# Side-chain swaps in an antibody Fv against UPF0235 protein HCH_06357

The target is UPF0235 protein HCH_06357 from Hahella.

Target sequence: MSDPAASRCVSLQDEQTLILQCHLQPGAKKDEIVGTHGDALKIKISAPPIDGRANQQLVRFLAKLCRVKQQDVQILAGESSRQKRIRVQNLTDIPKLLKPYI

Starting Fv, with VH and VL each numbered sequentially: VH: EVQLVQSGAEVKKPGASVKVSCKASGYDATKLYLHWVRQAPGQGLEWIGGISAKFDLTFYRRKFQGRVTMTADTSTSTVYMELSSLRSEDTAVYYCARLGSTTTGLDYWGQGTLVTVSS VL: DVQVTQSPSSLSASVGDRVTITCRSSESFLFSDGDNYLSWYLHKPGKAPQLLIYEVSKLESGVPDRFSGSGSGTDFTLTISSLQPEDFATYYCQQNYNNVSTFGQGTKVEIK

This is the structural model for those sequences.
Amino acid sequence: MSDPAASRCVSLQDEQTLILQCHLQPGAKKDEIVGTHGDALKIKISAPPIDGRANQQLVRFLAKLCRVKQQDVQILAGESSRQKRIRVQNLTDIPKLLKPYI
Amino acid sequence: EVQLVQSGAEVKKPGASVKVSCKASGYDATKLYLHWVRQAPGQGLEWIGGISAKFDLTFYRRKFQGRVTMTADTSTSTVYMELSSLRSEDTAVYYCARLGSTTTGLDYWGQGTLVTVSS
Amino acid sequence: DVQVTQSPSSLSASVGDRVTITCRSSESFLFSDGDNYLSWYLHKPGKAPQLLIYEVSKLESGVPDRFSGSGSGTDFTLTISSLQPEDFATYYCQQNYNNVSTFGQGTKVEIK
């Protein structure tokens, strides 16, 4: 029987760093985590997908959620794709909203 | 110098439990993130699971889910792995290993603990 | 579960030989392999495993440069450019993915 890896779209890279595999839905009314899509964390973002605005808002959302600086949130891959790999550094705690997906 | 020192060899009967300890030194105990790997005789390495003491998180391979429990005591810099309902195929050398903070590999390993399950 | 298959299961070689071991993952990851967490280990009887290569191609501190790693996607290779007497051992690749780790079944490198 296969591993429940489909619910593990958030990985703990080290003692203070998360890696998120995300599926982004831009143009939403508000920023929120809405579950999973395959191997990815499904995230709605309240900015349009133009001129990097959705990416900027995603960075702001995750930084606020994780209580880190925006510079501690980096889009590692998928800059121009809905599928994104994101690193969040300098964590002092894991947000309650992310724990189910680790 | 990071060191991981494991508890000594154990002999157990089928159906019993075993608890193996792994004490870290030269390393910040609040940052313990250790993995457990075993090797049965004539077999390869098999990952069992891991534990982050900082975030109180455990990750178990599915085949061990329900039989394995990992705990940490940061006051003694020690992680424990308990495996219950032992069977003869659980006979193996059990290793703890650290996930490196700048690598994603297991860079420091304990010396191994032989667990023998025999009737 | 990610499945990881090594090839060959064993090989015989002489000191000075070039040795190549392959590792195949059952899944390709979603993104570029800059964050691919495939590692290689050396294991001798009676000793703990030793990390050789991390992140596909990065050499661990203190490991001789005759060891190298390469690959992408699902296919990865460990190469020993000139086998030394201390290199007769069993080698394992390890794939980390989403807090779950899988070792290959091992490749035993034996003296000819």
């Amino acid at each position: 029987m296969s591993d429940p890896a489909a619910s593990r779209c958030v990985s703990l890279q080290d003692e203070q760093t998360l890696i998120l595999q995300c599926h982004l839905q831009p143009g939403a009314k508000k920023d929120e985590i809405v579950g999973t899509h395959g191997d990815a964390l499904k995230i709605k973002i309240s900015a349009p997908p133009i001129d990097g605005r959705a990416n900027q808002q995603l960075v702001r959302f995750l930084a606020k959620l994780c209580r880190v600086k925006q510079q501690d949130v980096q889009i590692l891959a998928g800059e121009s794709s809905r599928q994104k790999r994101i690193r969040v550094q300098n964590l002092t705690d894991i947000p309650k909203l992310l724990k189910p997906y680790i | 110098e990071v060191q991981l020192v494991q508890s000594g060899a154990e002999v157990k009967k089928p159906g019993a439990s075993v608890k193996v300890s792994c004490k870290a030194s030269g390393y910040d105990a609040t940052k313990l993130y250790l993995h457990w790997v075993r090797q049965a005789p004539g077999q390869g390495l098999e990952w069992i699971g891991g534990i982050s003491a900082k975030f109180d998180l455990t990750f178990y391979r599915r085949k061990f889910q329900g039989r394995v429990t990992m705990t940490a005591d940061t006051s003694t810099s020690t992680v424990y792995m308990e495996l219950s309902s032992l069977r003869s195929e659980d006979t193996a050398v059990y290793y703890c290993a650290r996930l490196g903070s700048t690598t994603t590999g297991l860079d420091y390993w304990g010396q191994g603990t032989l667990v023998t399950v025999s009737s | 579960d990610v499945q990881v298959t090594q090839s060959p299961s064993s090989l015989s070689a002489s000191v000075g030989d070039r040795v190549t071991i392959t590792c195949r993952s059952s899944e390709s990851f979603l993104f570029s392999d800059g964050d691919n967490y495939l590692s290689w280990y050396l294991h001798k009887p009676g000793k703990a495993p030793q990390l050789l290569i991390y992140e596909v191609s990065k050499l661990e501190s203190g490991v001789p440069d005759r060891f190298s790693g390469s690959g992408s996607g699902t296919d990865f290779t460990l190469t020993i450019s000139s086998l030394q007497p201390e290199d007769f051992a069993t080698y394992y690749c390890q794939q980390n993915y989403n807090n779950v780790s899988t070792f290959g079944q091992g490749t035993k490198v034996e003296i000819k």

All structures and outcomes here are computational predictions, with no confirmation by experiment.

## 1. VH Lys54Tyr

Predicted binding strength for the VH Lys54Tyr mutant is far lower than for the starting design. In CDR-H2, Lys54 hydrogen-bonds to the backbone of target Glu15 and Leu91. A flexible chain ending in an amine suits such carbonyl groups, and a bulky ring probably cannot reach them in the same way. The mutant has no reliable pose to confirm this, and the starting design remains the running best.

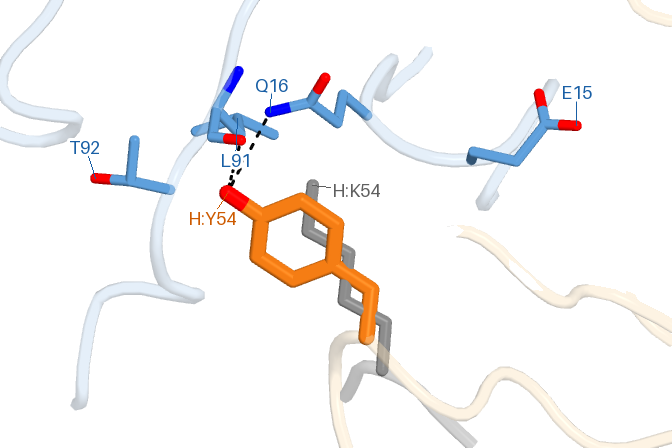
VH Lys54Tyr, with the old side chain in gray, the new one in orange, and target Glu15, Gln16, Leu91 and Thr92 in blue. In every panel, a dashed line is a polar contact in that particular model; some don't hold up in repeat predictions, and the text doesn't count them.

## 2. VH Thr104Lys

The VH Thr104Lys mutant is predicted to perform better against the target than the running best. Thr104, in CDR-H3, only grazes target Gln13, and the lysine has no consistent partner. Elsewhere, VH Thr102 gains a backbone-to-backbone hydrogen bond with target Gln13, while VH Lys31 loses its packing against target Glu15. The benefit may therefore be indirect, arising from how the loop meets the target strand. Lys104 is carried forward.

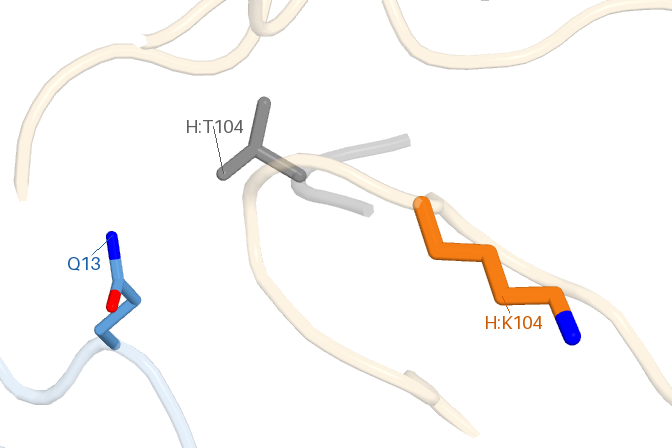
VH Thr104Lys beside target Gln13.

## 3. VH Thr102Val

For VH Thr102Val, the computed effect on binding is unfavorable. Thr102 lies against target Gln13 and pairs with its backbone, whereas valine keeps no stable contact. The two side chains have similar shapes, so the threonine hydroxyl may matter to CDR-H3. A new salt bridge between VH Lys104 and target Asp14 does not rescue the mutant, and the swap is dropped.

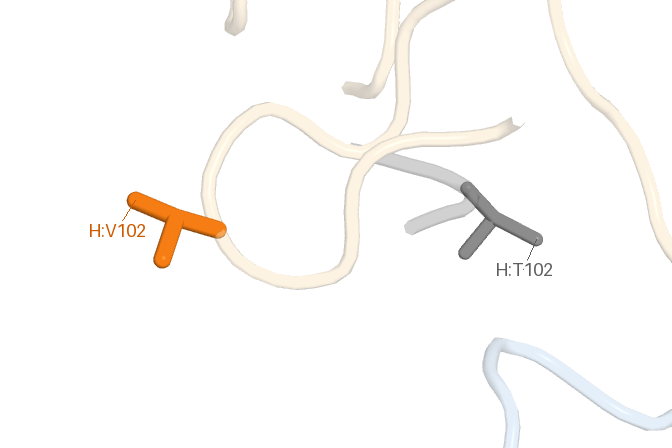
VH Thr102Val, with the old binder laid onto the new pose and no target residue close enough to draw.

## 4. VL Phe31Asp

Modelled binding for the VL Phe31Asp mutant is much weaker than for the running best. Phe31, in CDR-L1, rests against target Arg85. Although aspartate could in principle pair with arginine, the mutant cannot be placed on the target with confidence. One possible reason is that another negative charge near VL Asp33 and Asp35 disturbs the loop. Phe31 stays.

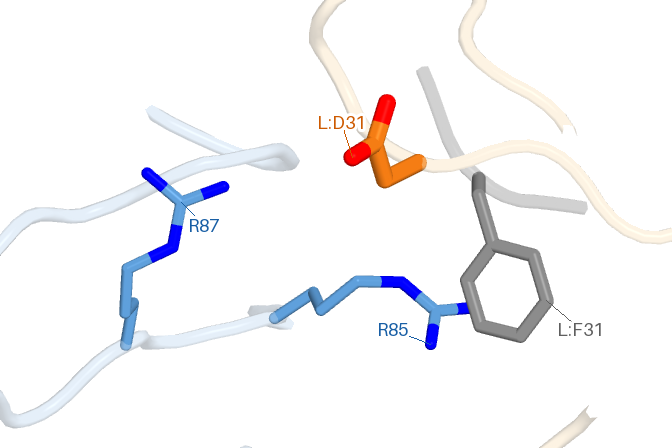
VL Phe31Asp with target Arg85 and Arg87.

## 5. VL Leu30Lys

In the prediction, the VL Leu30Lys mutant outperforms the running best. Leu30 of CDR-L1 makes no lasting contact, and lysine merely brushes target Gln83, while VL Asp33 stops packing against target Leu76. These contacts do not explain the gain. Lys30 joins VH Lys104 in the running best.

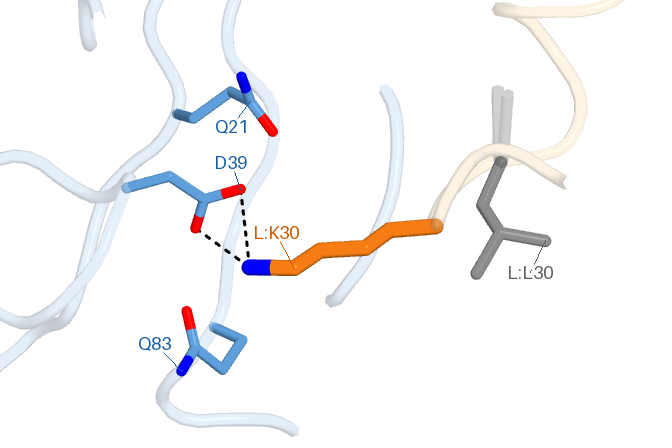
VL Leu30Lys with target Gln21, Asp39 and Gln83.

## 6. VH Thr102Val on the VL Lys30 background

With VL Lys30 in place, the predicted effect of VH Thr102Val is strongly unfavorable. This time valine preserves both the backbone hydrogen bond and the packing with target Gln13, but VL Tyr37 loses its hydrogen bond to that residue. Valine fares poorly on both backgrounds, which suggests that threonine helps organize the polar surroundings of target Gln13. Thr102 is retained.

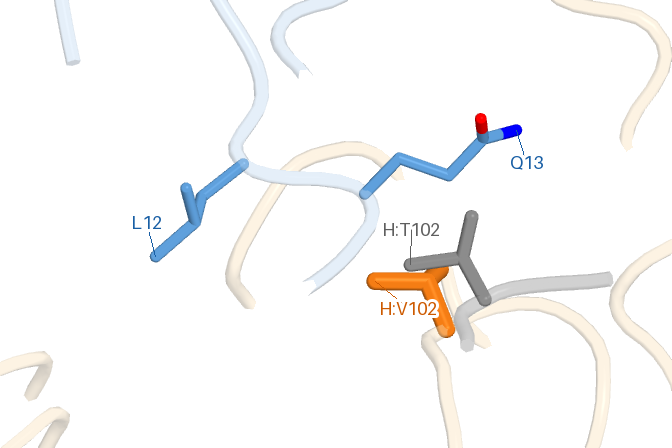
VH Thr102Val with target Leu12 and Gln13.

## 7. VH Gly100Asp and VH Ser101Asp

The mutant combining VH Gly100Asp and Ser101Asp is expected to bind far more weakly than the running best. In CDR-H3, Gly100 lightly touches target Asp14 and Glu15, and Ser101 packs against target Gln13. No dependable pose emerges after the swaps. Repulsion between the new carboxylates and the acidic target residues is plausible, although neither swap can be blamed alone. Both are discarded.

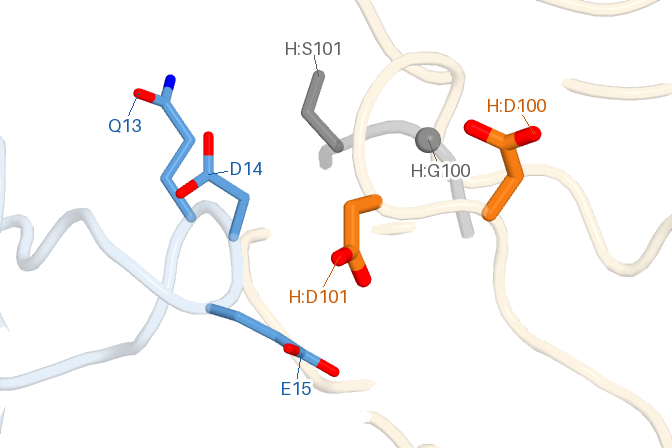
VH Gly100Asp and Ser101Asp with target Gln13, Asp14 and Glu15.

## 8. VH Lys54Arg and VL Tyr37Ala

The mutant carrying VH Lys54Arg and VL Tyr37Ala is modelled as performing worse than the running best. Arginine keeps the hydrogen bonds to the backbone of target Glu15 and Leu91, but loses lysine's packing against target Glu15 and Thr92. In CDR-L1, alanine removes the tyrosine's hydrogen bonds to target Gln13 and Arg85. VL Asp33 gains contact with target Leu76, and VL Asp35 forms a salt bridge with target Arg85. Either swap could account for the decline, and neither is kept.

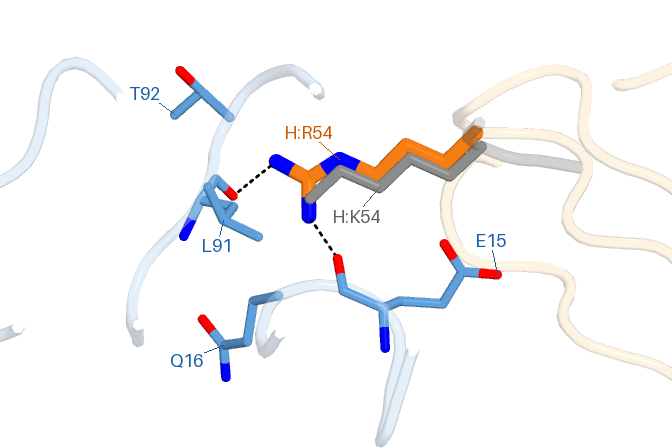
VH Lys54Arg with target Glu15, Gln16, Leu91 and Thr92.

## 9. VL Asp33Asn and VL Asn99Ser

Together, VL Asp33Asn and Asn99Ser have a strongly unfavorable computed effect on binding. Asp33 in CDR-L1 forms a salt bridge with target Arg85. Asn99 in CDR-L3 lies against target Ser11 and hydrogen-bonds to the backbone of target Leu12. Removing the charge or shortening the hydrogen-bonding side chain could each be costly, but the mutant's pose is uncertain and the effects cannot be separated. The running best is unchanged.

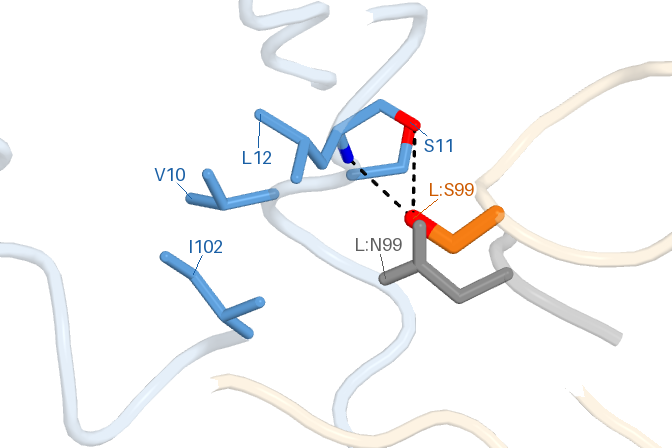
VL Asn99Ser with target Val10, Ser11, Leu12 and Ile102.

## 10. VL Asn98Arg

Predicted binding strength for the VL Asn98Arg mutant is lower than for the running best. Asn98, in CDR-L3, skims target Ala6, Arg8, Ser11 and Gln21. Arginine hydrogen-bonds to the backbone of target Ser7 and Asp39 and packs against target Arg8, while VL Asp35 gains a salt bridge with target Arg85. Placing a large cation beside target Arg8 may cost more than these contacts return. The swap is dropped.

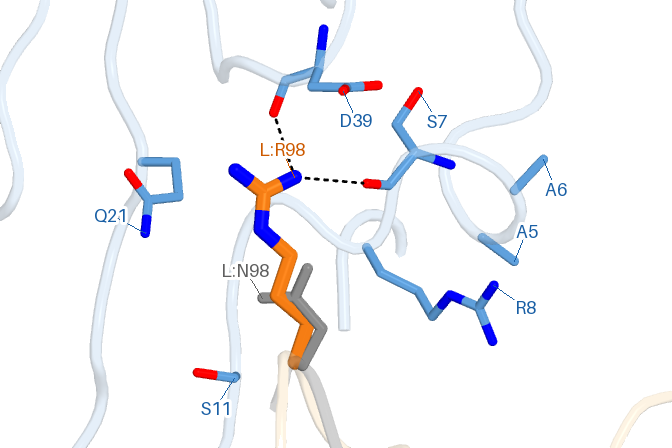
VL Asn98Arg with target Ala5, Ala6, Ser7, Arg8, Ser11, Gln21 and Asp39.

## 11. VH Gly100Tyr and VL Asn98Ser

The mutant with VH Gly100Tyr and VL Asn98Ser is predicted to do better than the running best. Tyr100 only grazes target Asp14, much as glycine did, while Ser98 replaces asparagine's glancing contacts with packing against target Arg8. VL Phe31 also gains packing with target Gln83, as does VL Tyr37 with target Arg85. The light chain may sit more snugly, but the credit cannot be assigned to one swap. Both are carried forward.

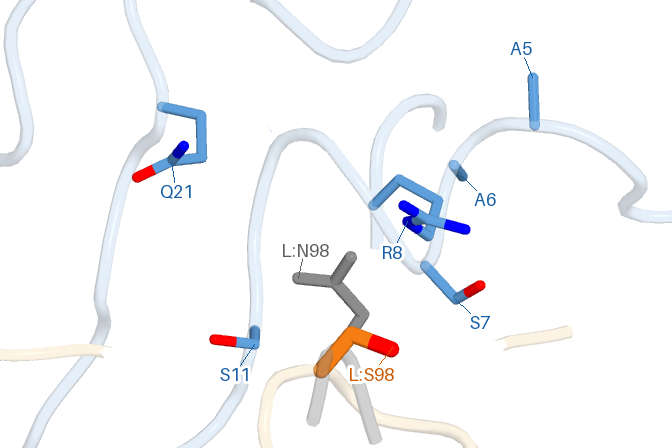
VL Asn98Ser with target Ala5, Ala6, Ser7, Arg8, Ser11 and Gln21.

## 12. VL Phe31Leu

The modelled effect of VL Phe31Leu on binding is roughly neutral. Phe31 now spreads across target Gln21, Ala77, Gln83, Lys84 and Arg85, whereas leucine reaches only Arg85. VL Tyr97 also loses its hydrogen bond to target Gln21. The ring's broad footprint thus seems to contribute less than its size suggests. With no gain from the swap, Phe31 stays.

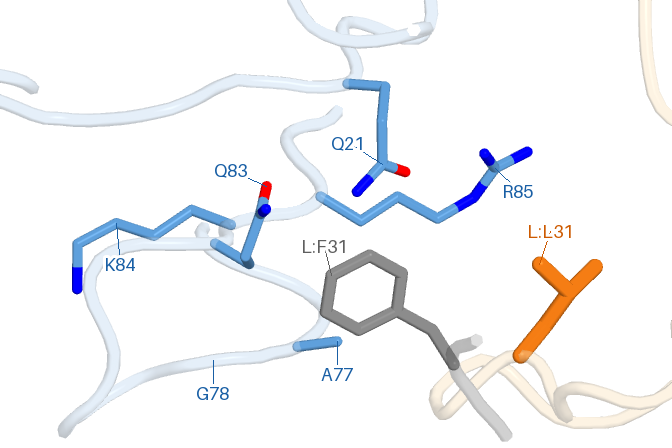
VL Phe31Leu with target Gln21, Ala77, Gly78, Gln83, Lys84 and Arg85.

## 13. VL Tyr37Leu

Computed binding for the VL Tyr37Leu mutant is weaker than for the running best. Tyr37 hydrogen-bonds to target Gln13 and Arg85 and lies against the latter, but leucine holds none of these contacts. VL Tyr97 loses its bond to target Gln21, and VL Asp35 gains a salt bridge with target Arg85. The tyrosine's reach and hydroxyl probably matter, in keeping with the earlier mutant containing alanine here. Tyr37 is retained.

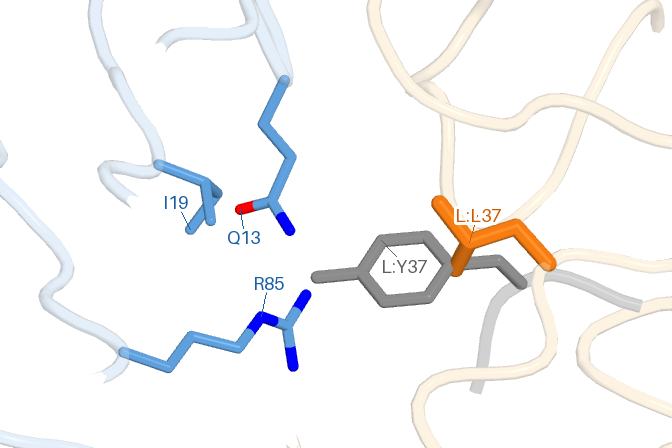
VL Tyr37Leu with target Gln13, Ile19 and Arg85.

## 14. VH Lys54Arg and VL Ser98Arg

The mutant pairing VH Lys54Arg with VL Ser98Arg is expected to fare worse than the running best. Arg54 keeps lysine's backbone hydrogen bonds but no longer packs against target Thr92. Arg98 adds hydrogen bonds to the backbone of target Arg8 and Asp39, a salt bridge with that aspartate, and packing against target Ser11.

Elsewhere, VH Phe55 gains a hydrogen bond to target Lys99, and VL Asn99 packs against target Leu12. However, VL Glu27 loses its salt bridge with target Arg8, and VH Ser101 and VL Phe31 lose packing with target Gln13 and Gln21, respectively. The decline fits the earlier result for arginine at VL position 98, though VH Arg54 may contribute. Neither swap is kept.

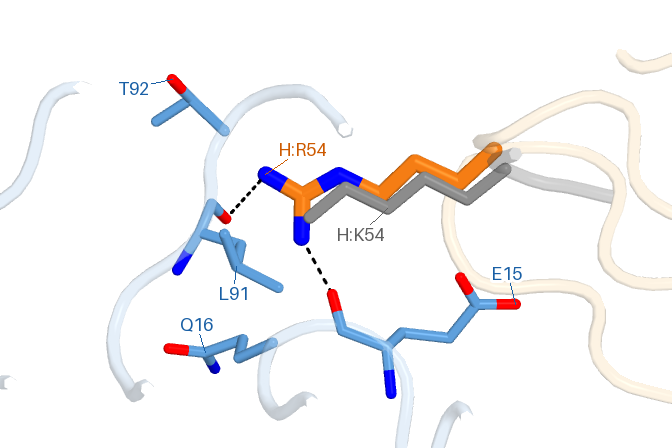
VH Lys54Arg with target Glu15, Gln16, Leu91 and Thr92.

## 15. VL Phe31Thr

For VL Phe31Thr, the predicted effect on binding is about neutral. Of the ring's contacts, threonine keeps only target Arg85. VL Ser32 gains a hydrogen bond to the backbone of target Leu76, while VL Tyr97 loses its bond to target Gln21. Since leucine and threonine are both tolerated, aspartate's poor result more likely reflects its charge than the missing ring. The running best is unchanged.

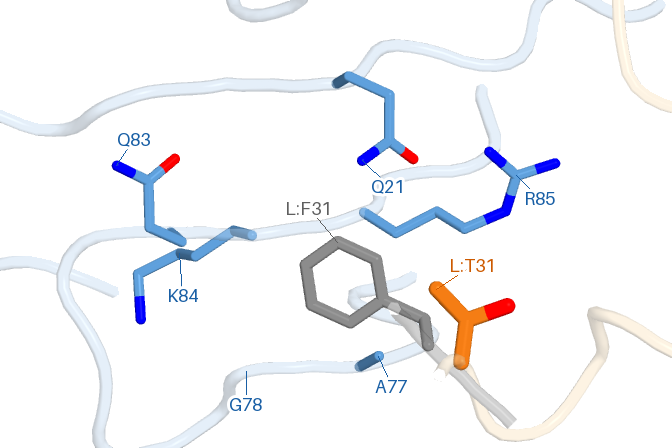
VL Phe31Thr with target Gln21, Ala77, Gly78, Gln83, Lys84 and Arg85.

## The final design

The best design overall is mutant 11, which carries VH Gly100Tyr, VH Thr104Lys, VL Leu30Lys and VL Asn98Ser. It is predicted to bind far better than the starting Fv, and its interface is modelled with confidence.

Final sequence: VH: EVQLVQSGAEVKKPGASVKVSCKASGYDATKLYLHWVRQAPGQGLEWIGGISAKFDLTFYRRKFQGRVTMTADTSTSTVYMELSSLRSEDTAVYYCARLYSTTKGLDYWGQGTLVTVSS VL: DVQVTQSPSSLSASVGDRVTITCRSSESFKFSDGDNYLSWYLHKPGKAPQLLIYEVSKLESGVPDRFSGSGSGTDFTLTISSLQPEDFATYYCQQNYSNVSTFGQGTKVEIK

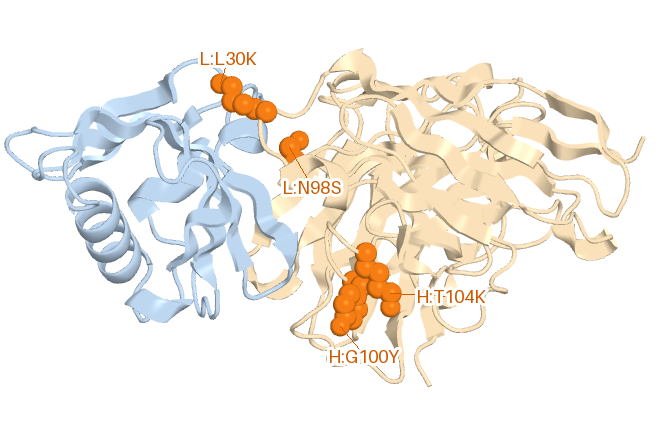
The final complex, with the target in pale blue, the binder in pale orange, and side chains that differ from the start as orange spheres.

## What this target wants from a binder

The predictions favor a binder that holds the target from Val10 to Glu15 and surrounds target Arg85. Along that segment, they favor lysine at VH 54 for backbone hydrogen bonds and threonine at VH 102 beside target Gln13. Tyrosine at VL 37 links this glutamine to target Arg85. VL Asp33 supplies a salt bridge and VL Asn99 bonds to the target backbone, although they are tested only as a pair. VH Tyr33, Phe55, Leu57 and Phe59 cover the hydrophobic target residues Leu12, Ile94 and Ile102, but no swap tests them.

The predicted gains come from positions with little direct contact: lysines at VH 104 and VL 30, and tyrosine at VH 100 together with serine at VL 98. VL 31 accepts uncharged side chains of different sizes.

The predictions disfavor tyrosine at VH 54, valine at VH 102, leucine at VL 37, aspartate at VL 31, and paired aspartates at VH 100 and 101. They also disfavor arginine at VL 98, despite the contacts it adds.